# Mutating a nanobody against Heyndrickxia coagulans catalase

The target is catalase from Heyndrickxia coagulans, possibly a single domain of it.

Target sequence: MMLPDTRKVGVILGSQFNGPKVAAVVKGLQAAGVQPVIISDKAGDLKGTDGTVFEATETFLTSSSVLFDAIYAAGGQGSTPAFEKNAAQFIHEAFMHYKAIGATFDGVVFLEKANLLNQAGVVTGEDPRQFTEEFVKAIAADRHWDRRLI

Starting nanobody, numbered sequentially along the chain: QVQLQESGGGLVQTGGSLRLSCKASGRTSSIYAMAWSRQAPGKQREFVASIYPKISLKYYSGSVKGRFTVSRDNAKETVYLQMNDLKPEDSAVYYCAASLTLPLGVDLGLYDYWGRGTQVTVSS

The predicted pose of the binder on its target:
């Protein structure tokens, strides 16, 4: 049986992320029918600031943005020096294919460095619930064709 | 309908380790979260740890943080609780639970299905 409608979101995450707020976003995405997948530079447990734990089940080596309908840069610190470069490339590929891109907290730095803020389908926010609602709307729109590729 | 079976309990000395298992059967694809709780004689059941398998999220109570680890084998319908550096106050019956809704935090009342429990006894 095919599962044709489940949207997947690649969640780029490092250690020391904002535990309560990132957990609220990821739970909200699941509640909206989106499948979040945790991606980091190494597989295994990532500990947040409050001791909240996410397990990265994919890495930048085992996955690519083509597998996801949207990308969420959730913040945190990588375990290897290549984390920032690989995260930036992952986000860039999703952006160039007109996909929804979200970021919160220290994950916003990736969008700032790439000059992606204020582009169609690029969502940021400080409140987990409001961010999640807006990001889900961007995911539902699928492709953001009025985006300026840079 | 989900059935849960715990195993791995026993008697262990202070400072020792045990690994509990909880095997789920039935409509396991409908499970949003699984949890471990424990109940010592004369005390209320308390939250120990939880795992949200589909989003890979885990929580731990303050009393076990750093000593216990919850995990799941993707190829099996089994959740584990690795308990290290055990203390006499960890002695309790440990219960596995499953929720078919998305629990907000550690409220055990949100868990629909429960196992029969497994005894852990930590001697001085």
């Amino acid at each position: 049986m095919m599962l044709p409608d489940t949207r997947k979101v690649g969640v780029i995450l490092g250690s020391q992320f904002n535990g309560p707020k990132v957990a609220a976003v990821v739970k909200g995405l699941q509640a909206a029918g989106v499948q979040p997948v945790i991606i980091s530079d190494k597989a295994g447990d990532l500990k947040g600031t409050d001791g909240t734990v996410f397990e990265a089940t994919e890495t930048f080596l085992t996955s690519s943005s083509v597998l996801f309908d949207a990308i969420y840069a959730a913040g945190g610190q990588g375990s290897t020096p290549a984390f920032e470069k690989n995260a930036a490339q992952f986000i860039h590929e999703a952006f160039m294919h007109y996909k929804a891109i979200g970021a919160t907290f220290d994950g916003v730095v990736f969008l700032e460095k790439a000059n992606l803020l204020n582009q169609a389908g690029v969502v940021t926010g400080e409140d987990p619930r409001q961010f999640t609602e807006e990001f889900v709307k961007a995911i539902a729109a699928d492709r953001h064709w009025d985006r300026r590729l840079i | 309908q989900v059935q849960l079976q715990e195993s791995g309990g026993g008697l262990v000395q202070t400072g020792g380790s045990l690994r509990l298992s909880c095997k789920a059967s039935g409509r396991t694809s409908s499970i949003y979260a699984m949890a471990w709780s424990r109940q010592a004689p004369g005390k209320q059941r308390e939250f120990v740890a939880s795992i949200y398998p589909k989003i890979s999220l885990k929580y731990y109570s303050g009393s076990v943080k750093g000593r216990f680890t919850v995990s799941r084998d993707n190829a099996k319908e089994t959740v584990y609780l690795q308990m290290n550096d055990l203390k006499p106050e960890d002695s309790a019956v440990y219960y596995c639970a499953a929720s078919l809704t998305l629990p907000l935090g550690v409220d055990l009342g949100l868990y629909d299905y429960w196992g029969r429990g497994t005894q852990v006894t930590v001697s001085s």

All structures and binding outcomes here are computed predictions, with no affinity measurements behind them.

## Variant 1: Phe52 and His58

Phenylalanine in place of Tyr52 and histidine in place of Lys58 are predicted to impair the nanobody's binding severely. In the parent, the best design so far, Tyr52 lies against the target's Lys27 and hydrogen-bonds to it, while Lys58 forms a salt bridge with the target's Asp45. Phenylalanine lacks the hydroxyl and histidine is mostly uncharged, so both bonds may be lost, but the variant has no reliable binding position to inspect.

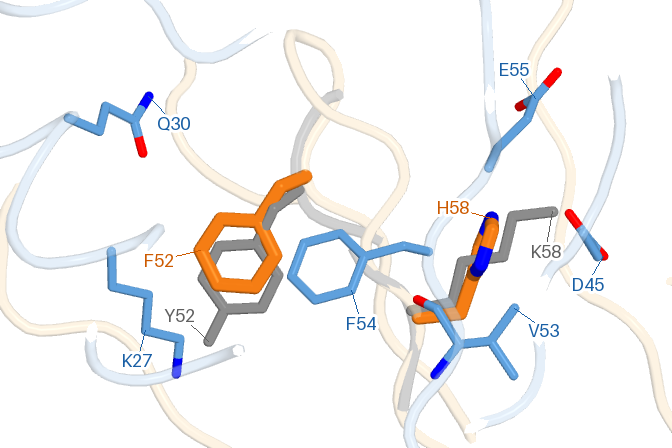
Phe52 and His58 overlaid on the parent's pose near target Lys27 and Asp45, with old side chains gray, new ones orange and target residues blue. Dashes in these pictures mark polar contacts in a single prediction; some don't hold up in repeat predictions, and the text doesn't count them.

## Variant 2: Asn56

With asparagine in place of Ser56, predicted affinity falls sharply. Ser56 rests against the target's Glu55, and their backbones share a hydrogen bond. Asparagine could make the same backbone bond, yet no convincing complex emerges. Serine's particular size and shape may help the two chains line up.

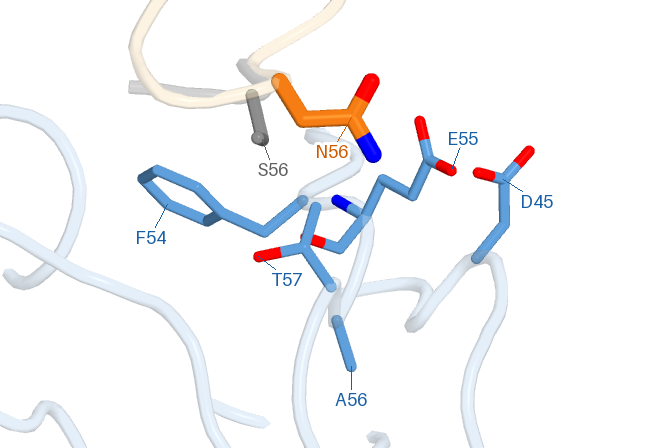
Asn56 overlaid on the parent's pose beside target Phe54, Glu55 and Thr57.

## Variant 3: Gln57 and Met59

Glutamine in place of Leu57, with methionine in place of Tyr59, is predicted to impair binding greatly. Leu57 fits against the target's Ala23, Lys27 and Phe54, and Tyr59 hydrogen-bonds to that same lysine. The variant's placement is uncertain, but a polar amide probably suits this largely nonpolar patch poorly, and methionine offers no hydroxyl.

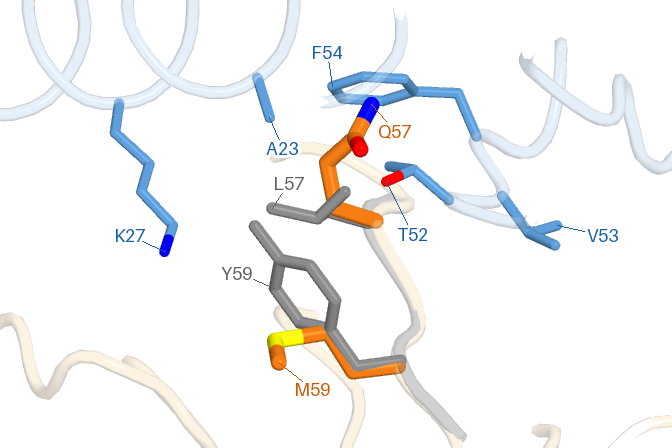
Gln57 and Met59 on the parent's pose, near target Ala23, Lys27 and Phe54.

## Variant 4: Val55, Val57 and Tyr102

This variant has valine in place of both Ile55 and Leu57, and tyrosine in place of Leu102. Predicted affinity falls steeply. The parent's Ile55 nestles among the target's Val26, Lys27, Gln30 and Pro36, and its Leu102, in CDR3, also meets Lys27. The shorter valines may fail to reach the target's helix, or tyrosine may crowd it; there is no dependable structure to decide.

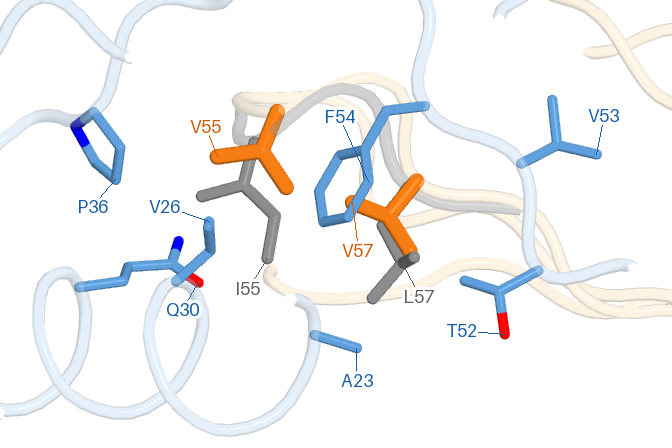
Val55 and Val57 on the parent's pose, facing target Ala23, Val26, Pro36 and Phe54.

## Variant 5: Ile57, Ala58 and Asn59

Isoleucine in place of Leu57, alanine in place of Lys58 and asparagine in place of Tyr59 are predicted to impair binding heavily. Three consecutive CDR2 contact residues change, and no clear binding mode remains. Alanine cannot form the salt bridge to the target's Asp45, and isoleucine branches closer to the backbone than leucine, though neither can be blamed alone.

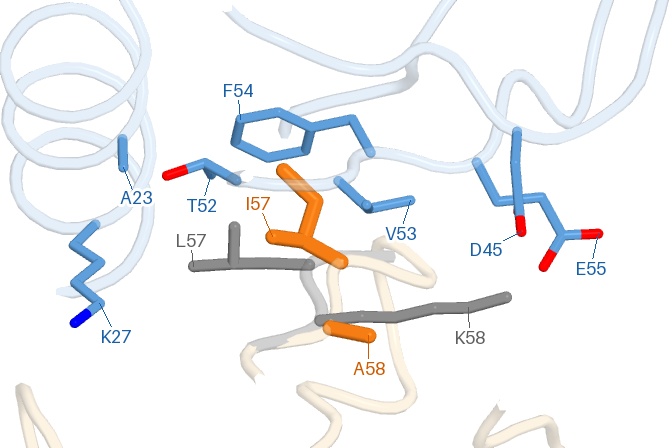
Ile57 and Ala58 on the parent's pose, near target Asp45, Val53 and Phe54.

## Variant 6: Phe29, Ser54 and Gly56

With phenylalanine in place of Ser29, serine in place of Lys54 and glycine in place of Ser56, predicted affinity falls far below the parent's. Ser29 has no lasting target contact, and Lys54 only grazes the target's Gln30 and Pro36. Flexible glycine may loosen the backbone pairing with the target's Glu55, but the variant cannot be placed reliably enough to check.

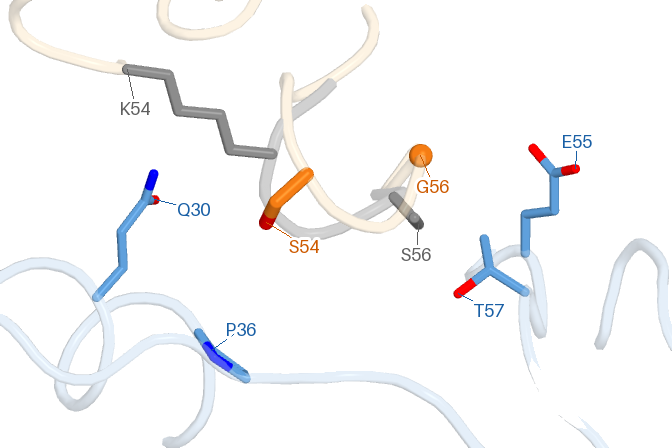
Ser54 and Gly56 on the parent's pose, near target Gln30, Pro36 and Glu55.

## Variant 7: Met57

Methionine in place of Leu57 is predicted to improve binding. It keeps leucine's contacts with the target's Ala23, Lys27 and Phe54 and adds Thr52. A longer, unbranched nonpolar chain probably fits better between the target's helix and strand.

The interface also spreads. The binder's Tyr59 meets the target's Gly51, binder Tyr60 pairs backbones with that glycine, and binder Lys65 hydrogen-bonds to the backbone of the target's Asp50. Binder Lys58 gives up its packing against target Val53. This variant becomes the parent.

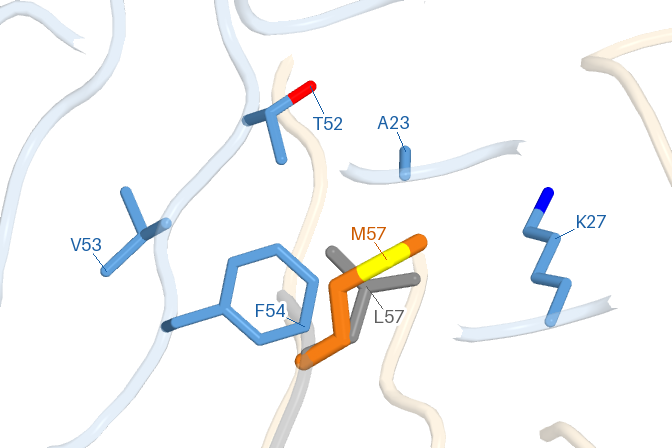
Methionine in place of Leu57, among target Ala23, Lys27, Thr52 and Phe54.

## Variant 8: Lys32, Glu57 and Lys59

Lysine in place of both Tyr32 and Tyr59, with glutamate in place of Met57, is predicted to impair binding drastically. Tyr32 in CDR1 leans on the target's Gln30, and Tyr59 covers the target's Gly51 and Thr52. Three packing residues become charged, and no trustworthy complex results. Burying glutamate beside the target's Phe54 would plausibly be costly.

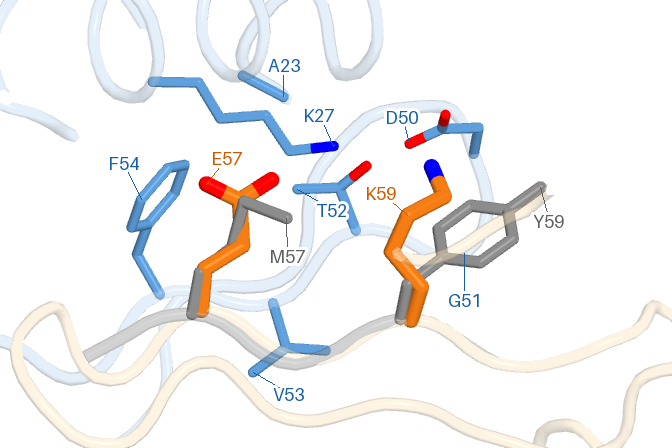
Glu57 and Lys59 on the parent's pose, near target Lys27, Gly51 and Phe54.

## Variant 9: Phe32, Val57 and Pro59

With phenylalanine in place of Tyr32, valine in place of Met57 and proline in place of Tyr59, predicted affinity falls sharply. The binding geometry is unresolved. Valine lacks methionine's reach, and proline may distort the binder's backbone between its hydrogen bonds to the target's Val53 and Gly51.

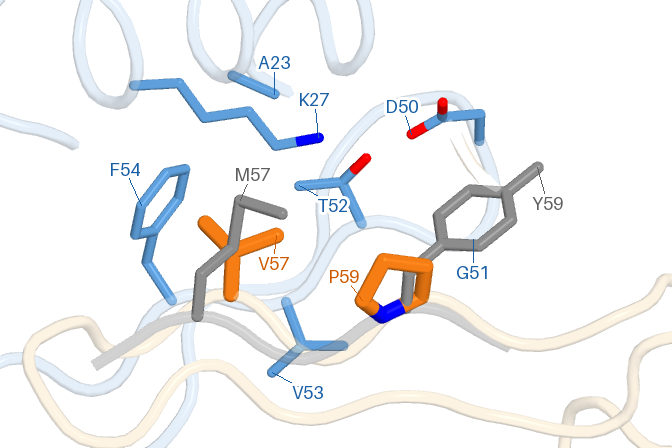
Val57 and Pro59 on the parent's pose, beside target Gly51, Thr52 and Val53.

## Variant 10: Asn32, Leu55 and His59

Asparagine in place of Tyr32, leucine in place of Ile55 and histidine in place of Tyr59 are predicted to impair binding. Asn32 loses touch with the target's Gln30. Leu55 keeps the target's Val26 and Gln30 but loses Lys27 and Pro36, and the binder's Tyr52 no longer hydrogen-bonds to that lysine. His59 gains hydrogen bonds to the target's Thr52, which apparently do not make up for these losses.

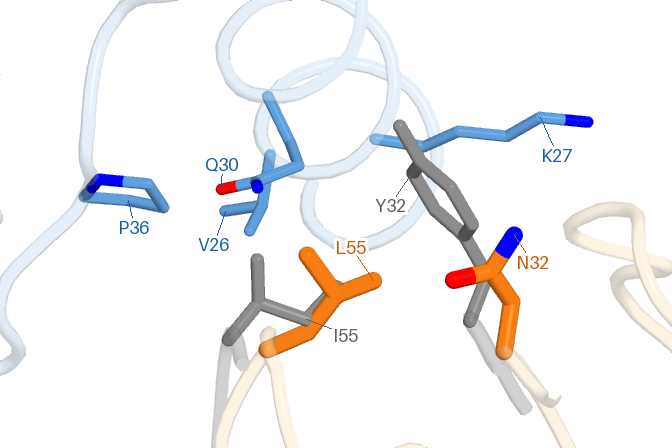
Leu55 and Asn32 with target Val26, Lys27, Gln30 and Pro36.

## Variant 11: Thr34, Glu104 and Thr106

With threonine in place of both Met34 and Val106, and glutamate in place of Leu104, predicted affinity rises. Positions 34 and 106 have no persistent target contact before or after. Leu104 packs against the target's Lys27 and makes a backbone hydrogen bond to it, whereas Glu104 only brushes it.

Elsewhere, binder Lys54 gains a backbone hydrogen bond to target Gln35 and binder Leu102 reaches target Ala31, while binder Lys65 releases target Asp50. The loops may settle differently, but the contacts do not clearly explain the gain. All three mutations carry forward.

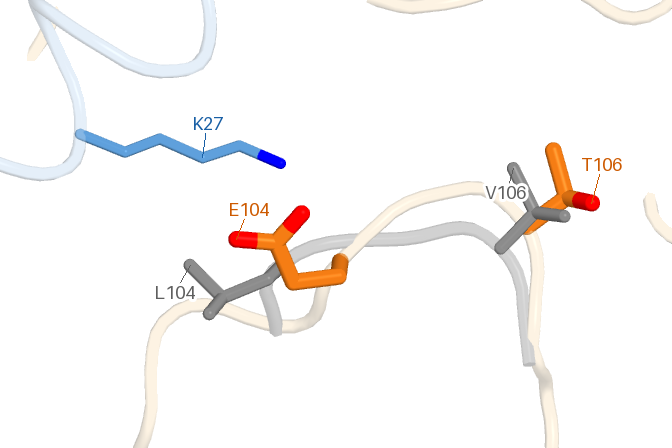
Glu104 and Thr106 shown with target Lys27.

## Variant 12: Ala99

Alanine in place of Ser99 leaves predicted affinity essentially unchanged. Neither residue steadily engages the target from this CDR3 position, so the hydroxyl seems to matter little. The parent keeps serine.

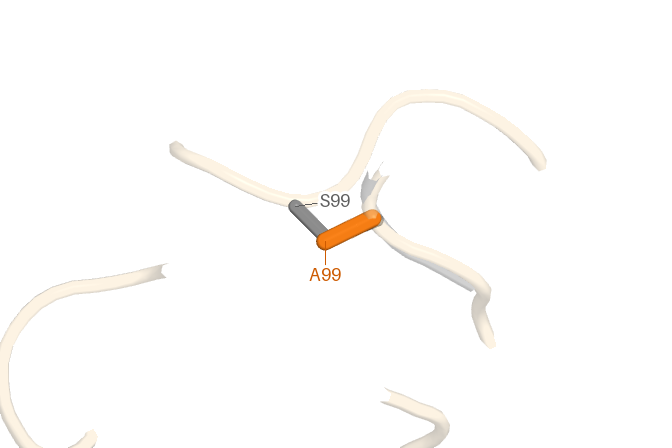
Alanine in place of Ser99, with no target residue near enough to draw.

## Variant 13: Asn59

Asparagine in place of Tyr59, now on its own, is predicted to impair binding. Tyrosine's packing over the target's Gly51 and Thr52 is exchanged for a hydrogen bond to Thr52. Glycine leaves its backbone exposed, and a broad ring probably covers that surface better than a short amide.

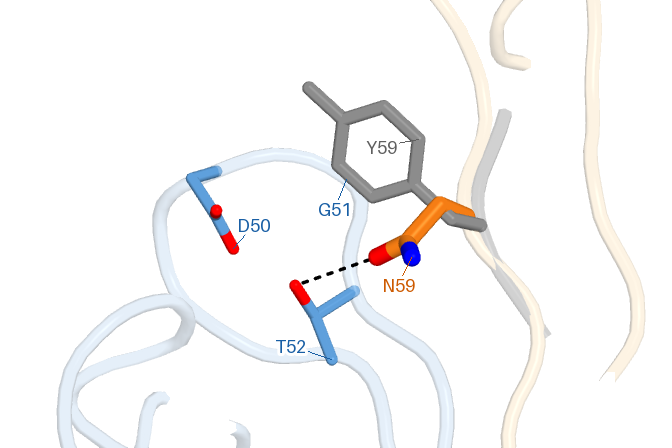
Asparagine in place of Tyr59, beside target Asp50, Gly51 and Thr52.

## Variant 14: Thr59

With threonine in place of Tyr59, predicted affinity falls. The small side chain scarcely reaches the target's Gly51 and Thr52, supporting the inference that this position needs to cover surface and that a hydroxyl alone is not enough.

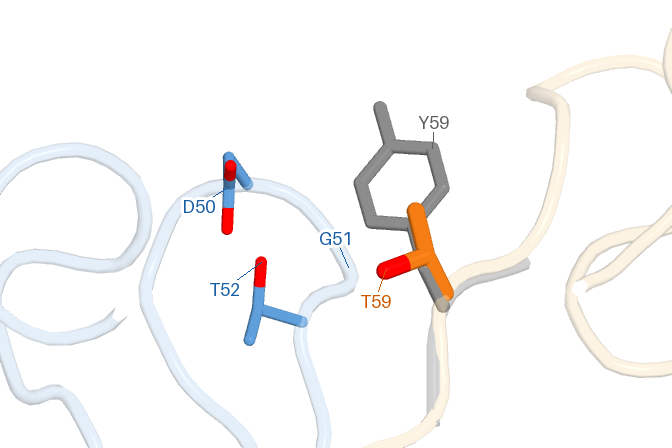
Threonine in place of Tyr59, beside target Asp50, Gly51 and Thr52.

## Variant 15: Met52 and Glu110

Methionine in place of Tyr52 and glutamate in place of Leu110 are predicted to improve binding. Met52 loses tyrosine's hydrogen bond to the target's Lys27 and only skims that residue. Position 110 has no stable target contact in either form.

Two earlier interactions return: the salt bridge from binder Lys58 to target Asp45, and the bond from binder Lys65 to the backbone of target Asp50. The binder's Tyr32 and Leu102 leave the target's Gln30 and Ala31, respectively. The benefit may therefore be indirect, and it cannot be assigned to either mutation. Both enter the parent.

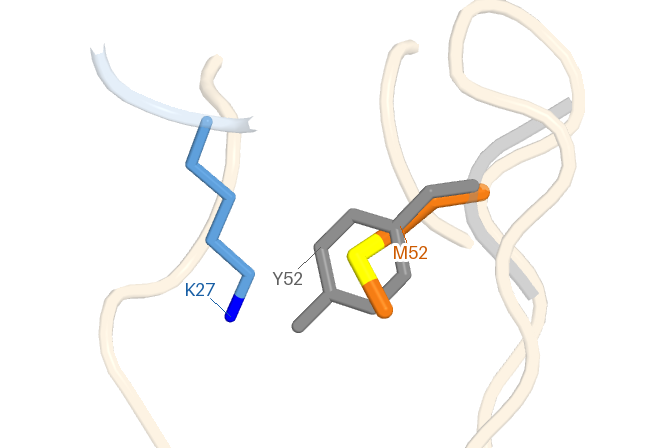
Methionine in place of Tyr52, near target Lys27.

## Variant 16: Arg59 and Phe103

With arginine in place of Tyr59 and phenylalanine in place of Pro103, predicted affinity falls a long way. Arg59 retains only a glancing contact with the target's Thr52, and Phe103 loses proline's backbone hydrogen bond to the target's Lys27.

The binder's Met57, Tyr60 and Lys65 also lose their links to the target's Lys27, Gly51 and Asp50, respectively. New packing by binder Ile55, Lys58 and Leu102 does not compensate. Losing the flat tyrosine ring, the rigid proline or both may shift the whole interface.

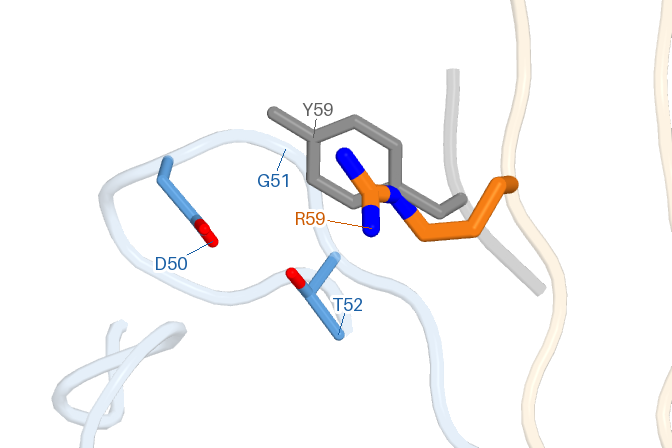
Arginine in place of Tyr59, near target Asp50, Gly51 and Thr52.

## The final design

Variant 15 is the best overall, carrying Thr34, Met52, Met57, Glu104, Thr106 and Glu110. Its predicted affinity is far above that of the starting nanobody, and its interface is modelled with confidence.

Final sequence: QVQLQESGGGLVQTGGSLRLSCKASGRTSSIYATAWSRQAPGKQREFVASIMPKISMKYYSGSVKGRFTVSRDNAKETVYLQMNDLKPEDSAVYYCAASLTLPEGTDLGEYDYWGRGTQVTVSS

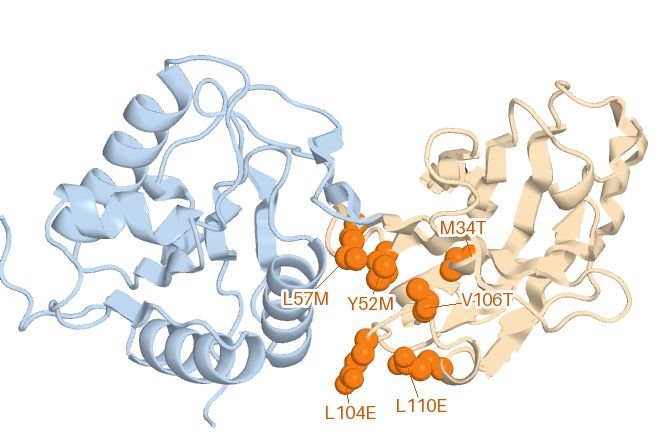
The final complex, with the target pale blue, the binder pale orange and side chains that differ from the start as orange spheres.

## What this target wants from a binder

The predictions favor a binder whose CDR2 and adjoining framework run along the target's exposed strand. Binder Ser56, Lys58 and Tyr60 pair backbones with target Glu55, Val53 and Gly51. Serine is preferred to asparagine at 56, and a positive charge at 58 complements the target's Asp45. Binder Lys54 and Lys65 add hydrogen bonds to target Gln35 and Asp50.

Side-chain packing builds on that alignment. The clearest preferences are for flexible, nonpolar methionine at 57, spanning the target's helix and strand, and broad tyrosine at 59, over the target's Gly51 and Thr52. Binder Ile55 supplies a nonpolar contact with target Val26, Gln30 and Pro36. CDR3 holds the target's Lys27 through packing by Leu102 and backbone hydrogen bonds from Pro103 and, in the final model, Glu104.

The predictions argue against short polar residues at 59, even when they add a hydrogen bond. Polar, charged or beta-branched residues at 57 and replacement of Pro103 also look risky, although these appear only alongside other mutations. Polar residues are accommodated at binder positions 34, 104, 106 and 110, at or beyond the edge of the interface.